Fitting a helical minibinder to the loops of NosL

A surface made of loops presents a mixed chemical problem. At this site on the copper chaperone NosL, from the Bacteroidota/Chlorobiota group, nonpolar methionines and prolines lie among acidic side chains and exposed backbone. A binder must cover the former without depriving the latter of polar partners. Every structure here is modelled, and each effect on binding comes from computation rather than experiment.

The target sequence is: MLKQQTLCLLLVYLLLFSCSVEPTPINYGKEACHFCKMNIVDQQHGTEIVTKKGKVFKYDAIECMLQDFKNIAVNDIALFLVNTYDHPANLSDATQTTYLKCEAIPSPMGAFLTAFSSQKEALKTKETKGGEIFDWQELNQTFSKK

The starting minibinder, of 68 residues, is: NPLAELIMSLSEEELDEFVRLAKEHLPDSKRKYVHRMAYIVRKVRRNGGGKGRKEAIKQIASILEEIA

Structure prediction before any mutation:
Amino acid sequence: MLKQQTLCLLLVYLLLFSCSVEPTPINYGKEACHFCKMNIVDQQHGTEIVTKKGKVFKYDAIECMLQDFKNIAVNDIALFLVNTYDHPANLSDATQTTYLKCEAIPSPMGAFLTAFSSQKEALKTKETKGGEIFDWQELNQTFSKK
Amino acid sequence: NPLAELIMSLSEEELDEFVRLAKEHLPDSKRKYVHRMAYIVRKVRRNGGGKGRKEAIKQIASILEEIA
């Protein structure tokens, strides 16, 4: 009886302290960017970082995320997430999206960076609005040095 | 707010100059407000040149009050 009760309490205890690495939705208009402190209002340009310990940082723009993650140990980051132009309010894996630097698409902090769910969607927009396409690696090499 | 209406009326060239001057003369803590105001103006223009203008002027006025 005592051993069974102790095992049940240990099992409940372990379940209560389970950490998960999960993104949280951005509450547009109600949350502030962790980097620039401006309200996050644009459903096509918001970004999020989730750490391996489950801490969540939210940003109003791709440029803000790129500047702020320099202050976070890279080995501590589990997820980079981004809203896309073609799927507003949806957080996608920022490492798997295609980026367009395009002056015809304003971004909240002025870098003119926009994410798309696929290279096809980014190319389609580039054909009508212009700009330069980057993958995640090129984006970091070009825009996170500053 | 007359200053907010002035900012809403800036041409693209004047907005670029506004941002350039902010970069040269303002610290990062103030520069963010200029970036956001330029973004608001450009976004209204993208959405058909007049939709949301009243709301945009209110947002710019609120930002100007925060700067002060």

The binder meets the target through helix 3. Each mutant is made from, and compared with, the best design so far, called the parent sequence.

The first mutant combines R42V and R46F. Owing to these substitutions, the complex is predicted to weaken greatly. In the parent, both arginines lie against target P106, while R42 also reaches target F112 and R46 hydrogen-bonds to the backbone of target A104. The mutant has no reliably modelled pose, and the effects of its substitutions cannot be separated.

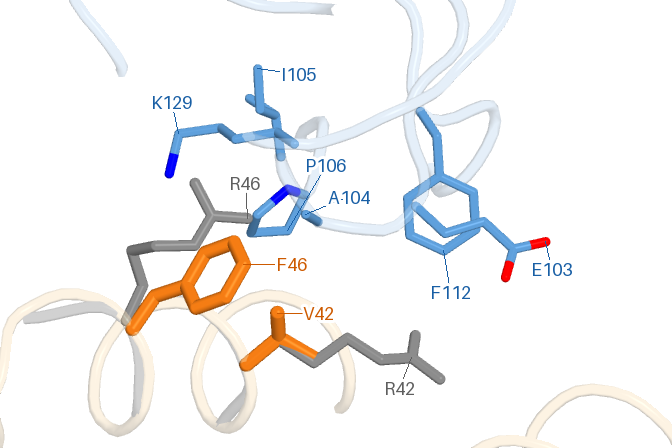
R42V and R46F are overlaid on the parent pose near target A104, P106 and F112, with old side chains gray, new ones orange and target residues blue. Each close-up shows one of several predicted models, with close polar atoms joined by dashes; the text follows the consensus of the predictions, so the two can differ.

The Y39I mutant is computed to bind the target far worse. The binder's tyrosine rests on target P106, S107 and P108 and hydrogen-bonds to target D42. Isoleucine has neither a broad ring nor a hydroxyl, which may explain why no dependable pose emerges.

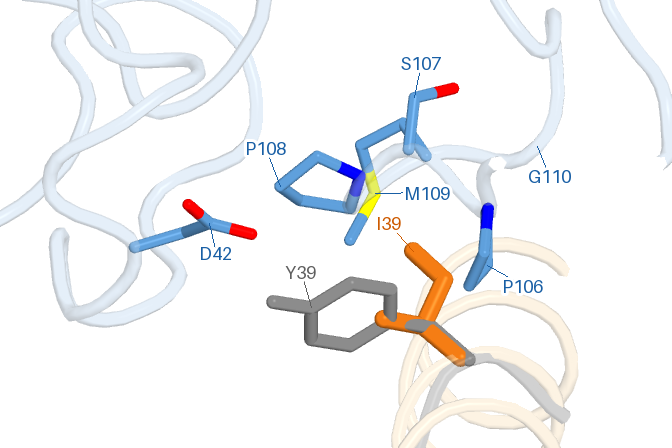
Y39I is overlaid on the parent pose beside target D42, P106, S107 and P108.

The R36K mutant probably binds much worse, according to the prediction. Binder R36 lies against target M38 and M109, hydrogen-bonds to the backbone of target N39 and forms a salt bridge with target D60. Lysine keeps the charge, yet the mutant cannot be placed with confidence. This suggests that arginine's reach and its flat guanidinium group, which donates hydrogen bonds in several directions, matter here.

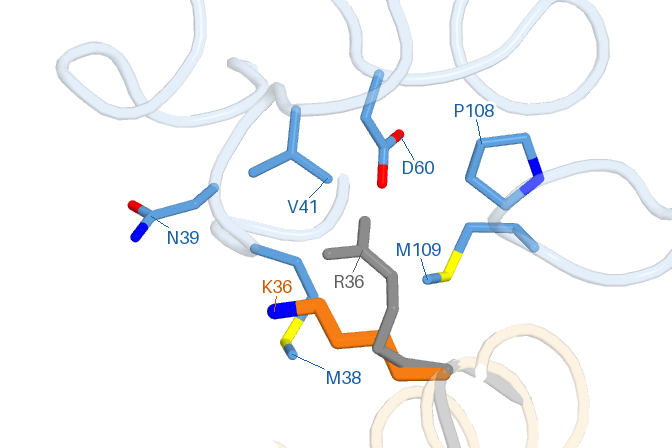
R36K is overlaid on the parent pose among target M38, N39, D60 and M109.

Introducing K32R, R36K and R42K together is predicted to lower binding sharply. The parent's K32 touches target C36 and M38 and hydrogen-bonds to the cysteine's backbone. Every charge is conserved, but the binding geometry becomes uncertain. Since R36K alone has a similar effect, the mutant says little about the other substitutions.

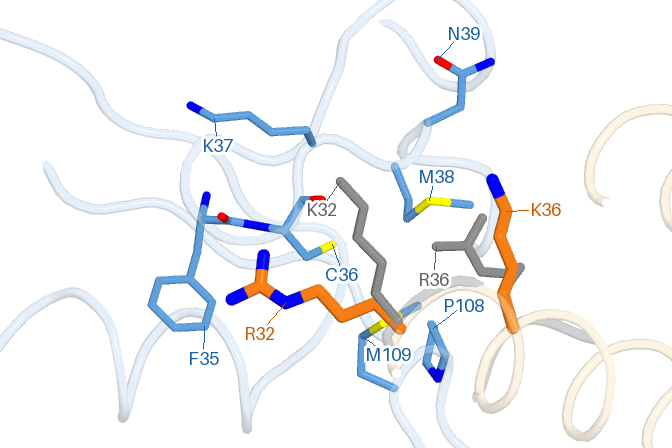
R36K and K32R are overlaid on the parent pose near target C36, M38 and N39.

One would expect the mutant carrying L6R and V44W to bind more tightly than the parent sequence. Neither position 6, in helix 1, nor position 44, in helix 3, touches the target steadily before or after. Elsewhere, binder H35 and R46 gain hydrogen bonds to the target backbone at M109 and E103, respectively. The effect may be indirect, perhaps through the seating of helix 3. Both substitutions are carried forward.

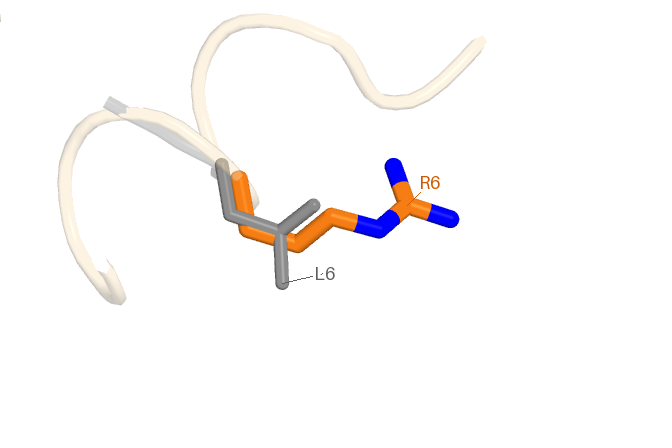
L6R is shown with no target residue close enough to be drawn.

Once Y33E, H35E and R36M are introduced, the binder is predicted to hold the target far more loosely. In the parent, Y33 rests on target M38 and H35 on target M109. Methionine cannot reproduce the salt bridge of binder R36, and the glutamates bring negative charge toward an already acidic site. Either change could contribute, but there is no trustworthy pose to inspect.

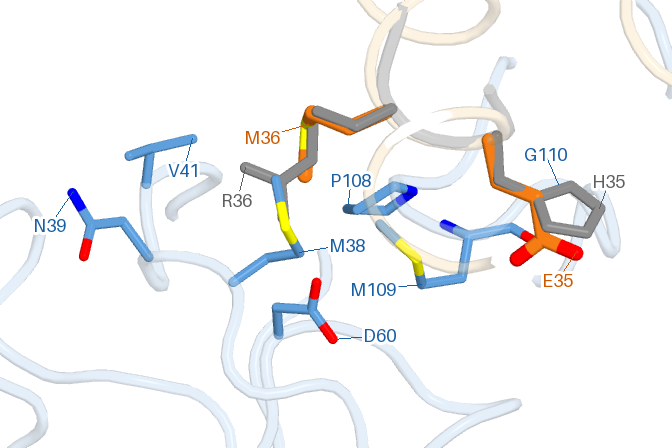
R36M and H35E are overlaid on the parent pose near target M38, D60 and M109.

Owing to H35Y, R36E and Y39I, the modelled complex weakens severely. The charge reversal replaces the partner of target D60 with a group likely to repel it, and the histidine that bonds to the backbone of target M109 is gone. No clear pose results, although Y39I alone could account for that.

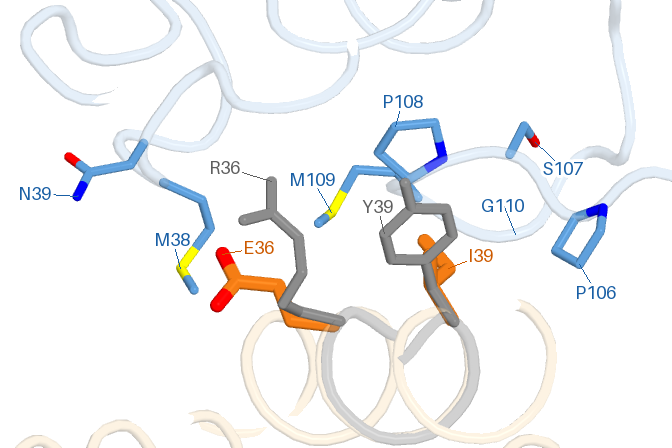
R36E and Y39I are overlaid on the parent pose near target M38, P106 and P108.

The I63H mutant is predicted to bind the target better. Binder I63, in helix 4, has no steady target contact, and the histidine only grazes target M38. Meanwhile, binder R46 loses its hydrogen bond to the backbone of target E103. These contacts do not explain the gain. I63H joins the parent sequence.

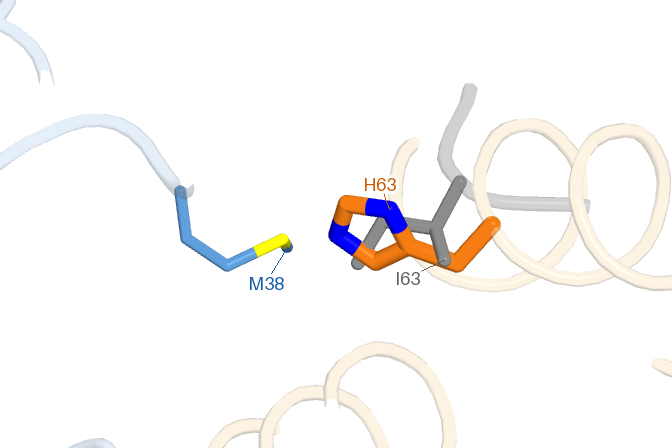
I63H is shown beside target M38.

The mutant with Y39A and R42M is likely, by computation, to bind far worse. Alanine removes both the ring that covers target P106 through P108 and the hydrogen bond to target D42, while methionine replaces the arginine lying against target P106 and F112. The pose is unresolved. Given Y39I, loss of the tyrosine is a plausible cause.

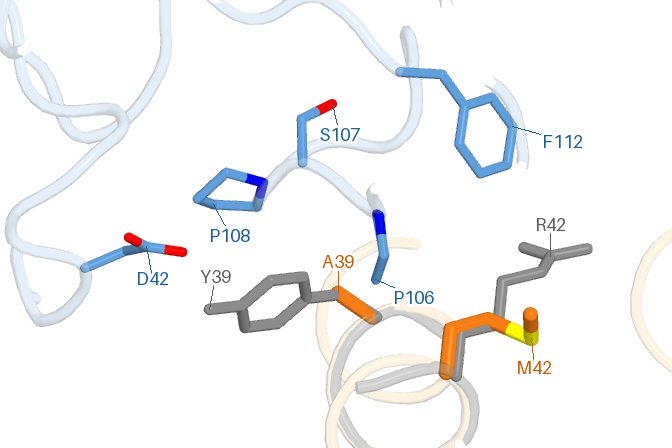
Y39A and R42M are overlaid on the parent pose near target D42, P106 and F112.

Introducing Y33K, R36Y and R46I is expected to lower binding greatly. Binder Y36 lies against target M38, P108 and M109 but lacks the arginine's polar links to target N39 and D60. Binder K33 scarcely reaches target M38, whereas I46 still meets target P106. Binder K32 also leaves target M38 and moves its backbone hydrogen bond from target C36 to F35. Nonpolar contact at position 36 seems insufficient, though this mutant does not isolate it.

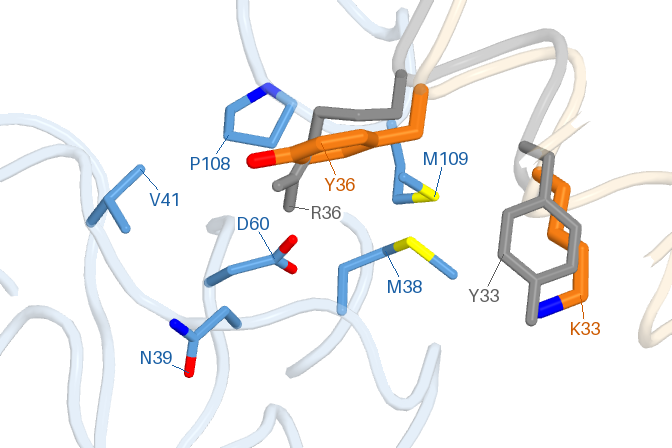
R36Y and Y33K are shown with target M38, N39, D60 and M109.

One would expect the R46Q mutant to bind about as tightly as the parent sequence. Glutamine exchanges contact with target P106 for a hydrogen bond to the backbone of target A104, and binder K43 loses its salt bridge to target D42. Position 46 apparently need not be charged. The parent is retained.

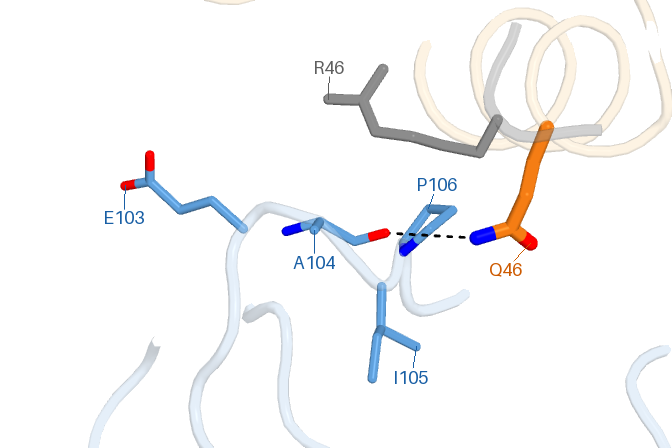
R46Q is shown with target A104 and P106.

Once Y33W is introduced, the binder is predicted to hold the target more loosely. Both rings rest on target M38, so the contacts offer no clear reason. The larger indole may simply fit the space less well.

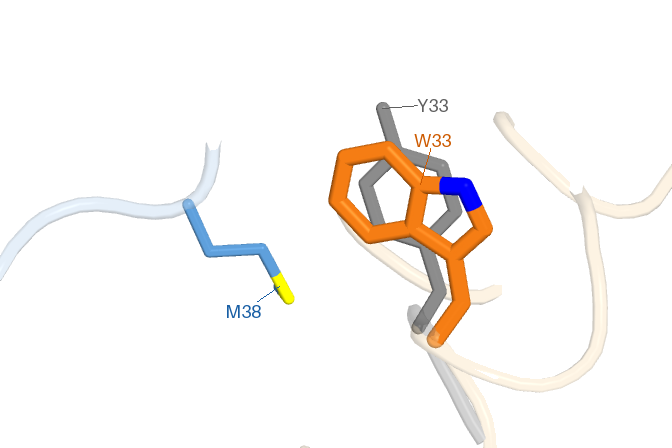
Y33W is shown beside target M38.

Owing to R36M and R42L, the computed complex becomes much weaker. Both replacements could in principle supply nonpolar contact, as the arginines do against the target's methionines and its P106 and F112. Methionine, however, cannot pair with target D60. That loss is a reasonable suspect, although no reliable pose is available to support it.

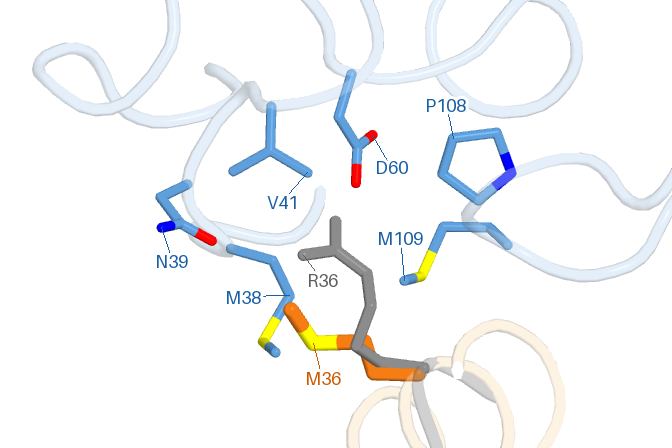
R36M is overlaid on the parent pose among target M38, D60 and M109.

The mutant carrying H35Y, R36S and K43Y is predicted to bind worse. The binder shifts on the site. Its Y35 meets target G110 and F112 instead of M109, while its S36 and Y43 hydrogen-bond to the target backbone at P108 and V41, respectively. The salt bridges to target D60 and D42 disappear, as does the hold of binder K32 on target C36 and M38. New contacts, including a salt bridge from binder K23 to target E103, may partly compensate.

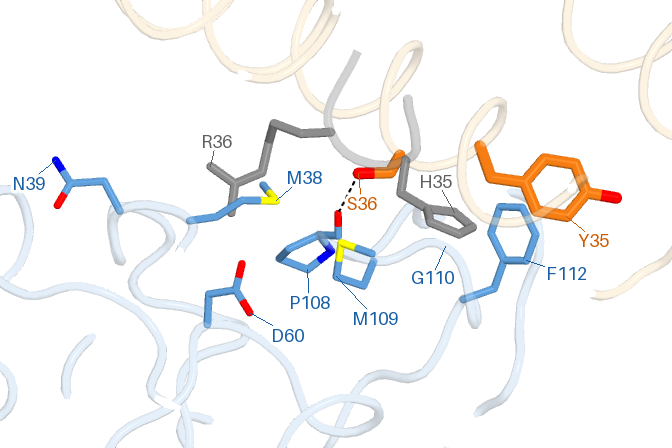
R36S and H35Y are shown with target P108, M109, G110 and F112.

The mutant with E12K, D28E and R46L binds better, to judge from the prediction. Binder L46 keeps the contact with target P106, a nonpolar ring well suited to leucine. Binder K12, in helix 2, just brushes target E103, where a positive charge may be more welcome than a negative one. Position 28 still has no steady contact, and binder H35 loses its hydrogen bond to the backbone of target M109. No single substitution can be credited, and all three enter the parent sequence.

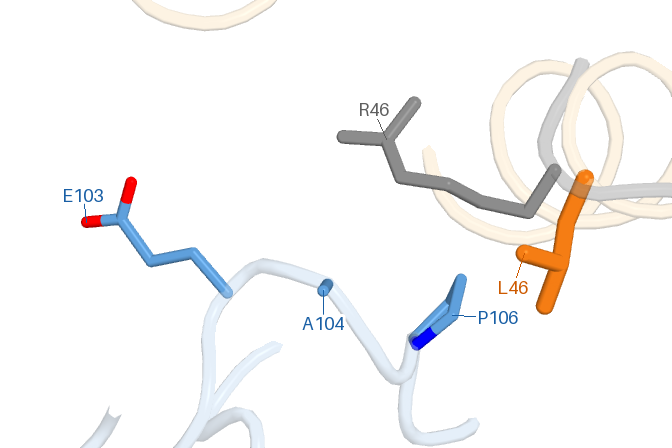
R46L is shown with target E103, A104 and P106.

Introducing K43Y is predicted to lower binding steeply. The lysine's salt bridge to target D42 gives way to a glancing contact with target P106, and binder L46 loses its own contact with that proline. The ring thus appears both to remove a charge pair and to disturb its neighbor on the helix.

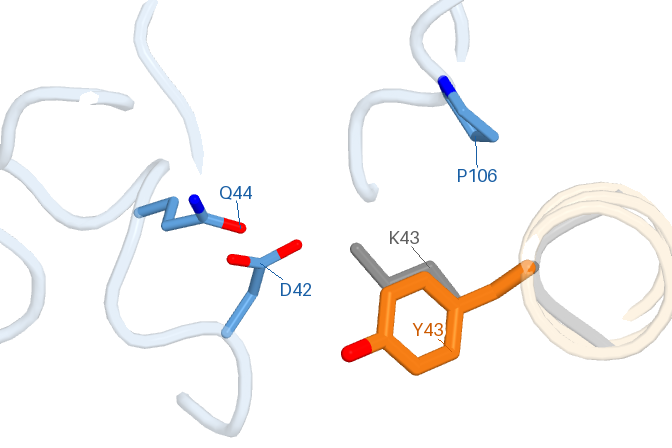
K43Y is shown with target D42, Q44 and P106.

One would expect the mutant combining Y33K, R36Y and Y39F to bind far more weakly than the parent sequence. Binder F39 preserves the ring contacts but cannot hydrogen-bond to target D42. Binder Y36 keeps the bond to the backbone of target N39 but not the salt bridge to D60. Binder K33 still meets target M38, K43 gains a hydrogen bond to target Q44, and K32 loses its bond to target C36. With much of the packing preserved, the lost polar interactions are a likely cause.

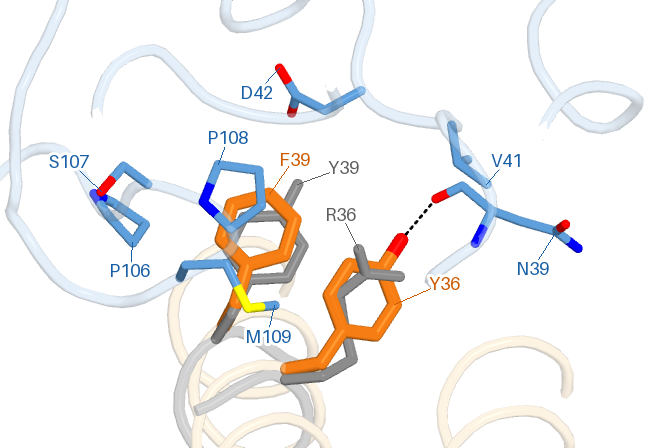
R36Y and Y39F are shown with target N39, D42, P108 and M109.

Once R36D is introduced, the binder is computed to hold the target far more loosely. Aspartate is short and negative, poorly suited to lying along target M38 and M109 or to approaching target D60. Consistent with this, the model finds no convincing pose.

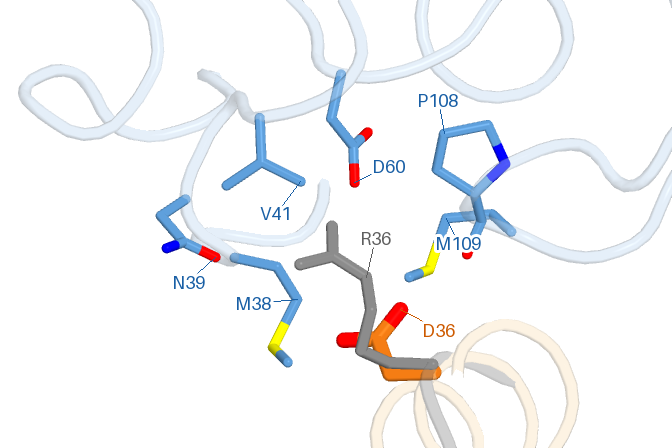
R36D is overlaid on the parent pose among target M38, D60 and M109.

The best design carries L6R, E12K, D28E, V44W, R46L and I63H. It has a confidently modelled interface and is predicted to bind far better than the starting design.

Its sequence is: NPLAERIMSLSKEELDEFVRLAKEHLPESKRKYVHRMAYIVRKWRLNGGGKGRKEAIKQIASHLEEIA

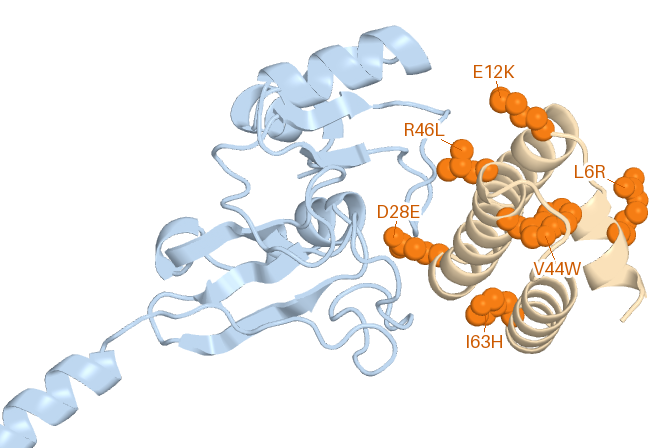
The final complex is shown with the target pale blue, the binder pale orange and side chains that differ from the start as orange spheres.

The predictions favor a helix 3 whose side chains combine nonpolar contact with specific polar pairing. Position 36 calls for arginine, which lies along target M38 and M109 and reaches target D60 and the N39 backbone. Position 39 calls for tyrosine, covering target P106 through P108, and position 43 for lysine, with both engaging target D42. At position 33, tyrosine is preferred to tryptophan against target M38. Binder K32, H35 and R42 also line the interface, although none is tested alone. Position 46 is more tolerant, accepting glutamine or, in the best design, leucine.

The changes to avoid are replacing binder R36, even with lysine, removing the tyrosine at 39, and trading the charge at 43 for a ring. The predicted gains come from mutants that leave these central residues intact and alter the rim of the interface or positions outside it.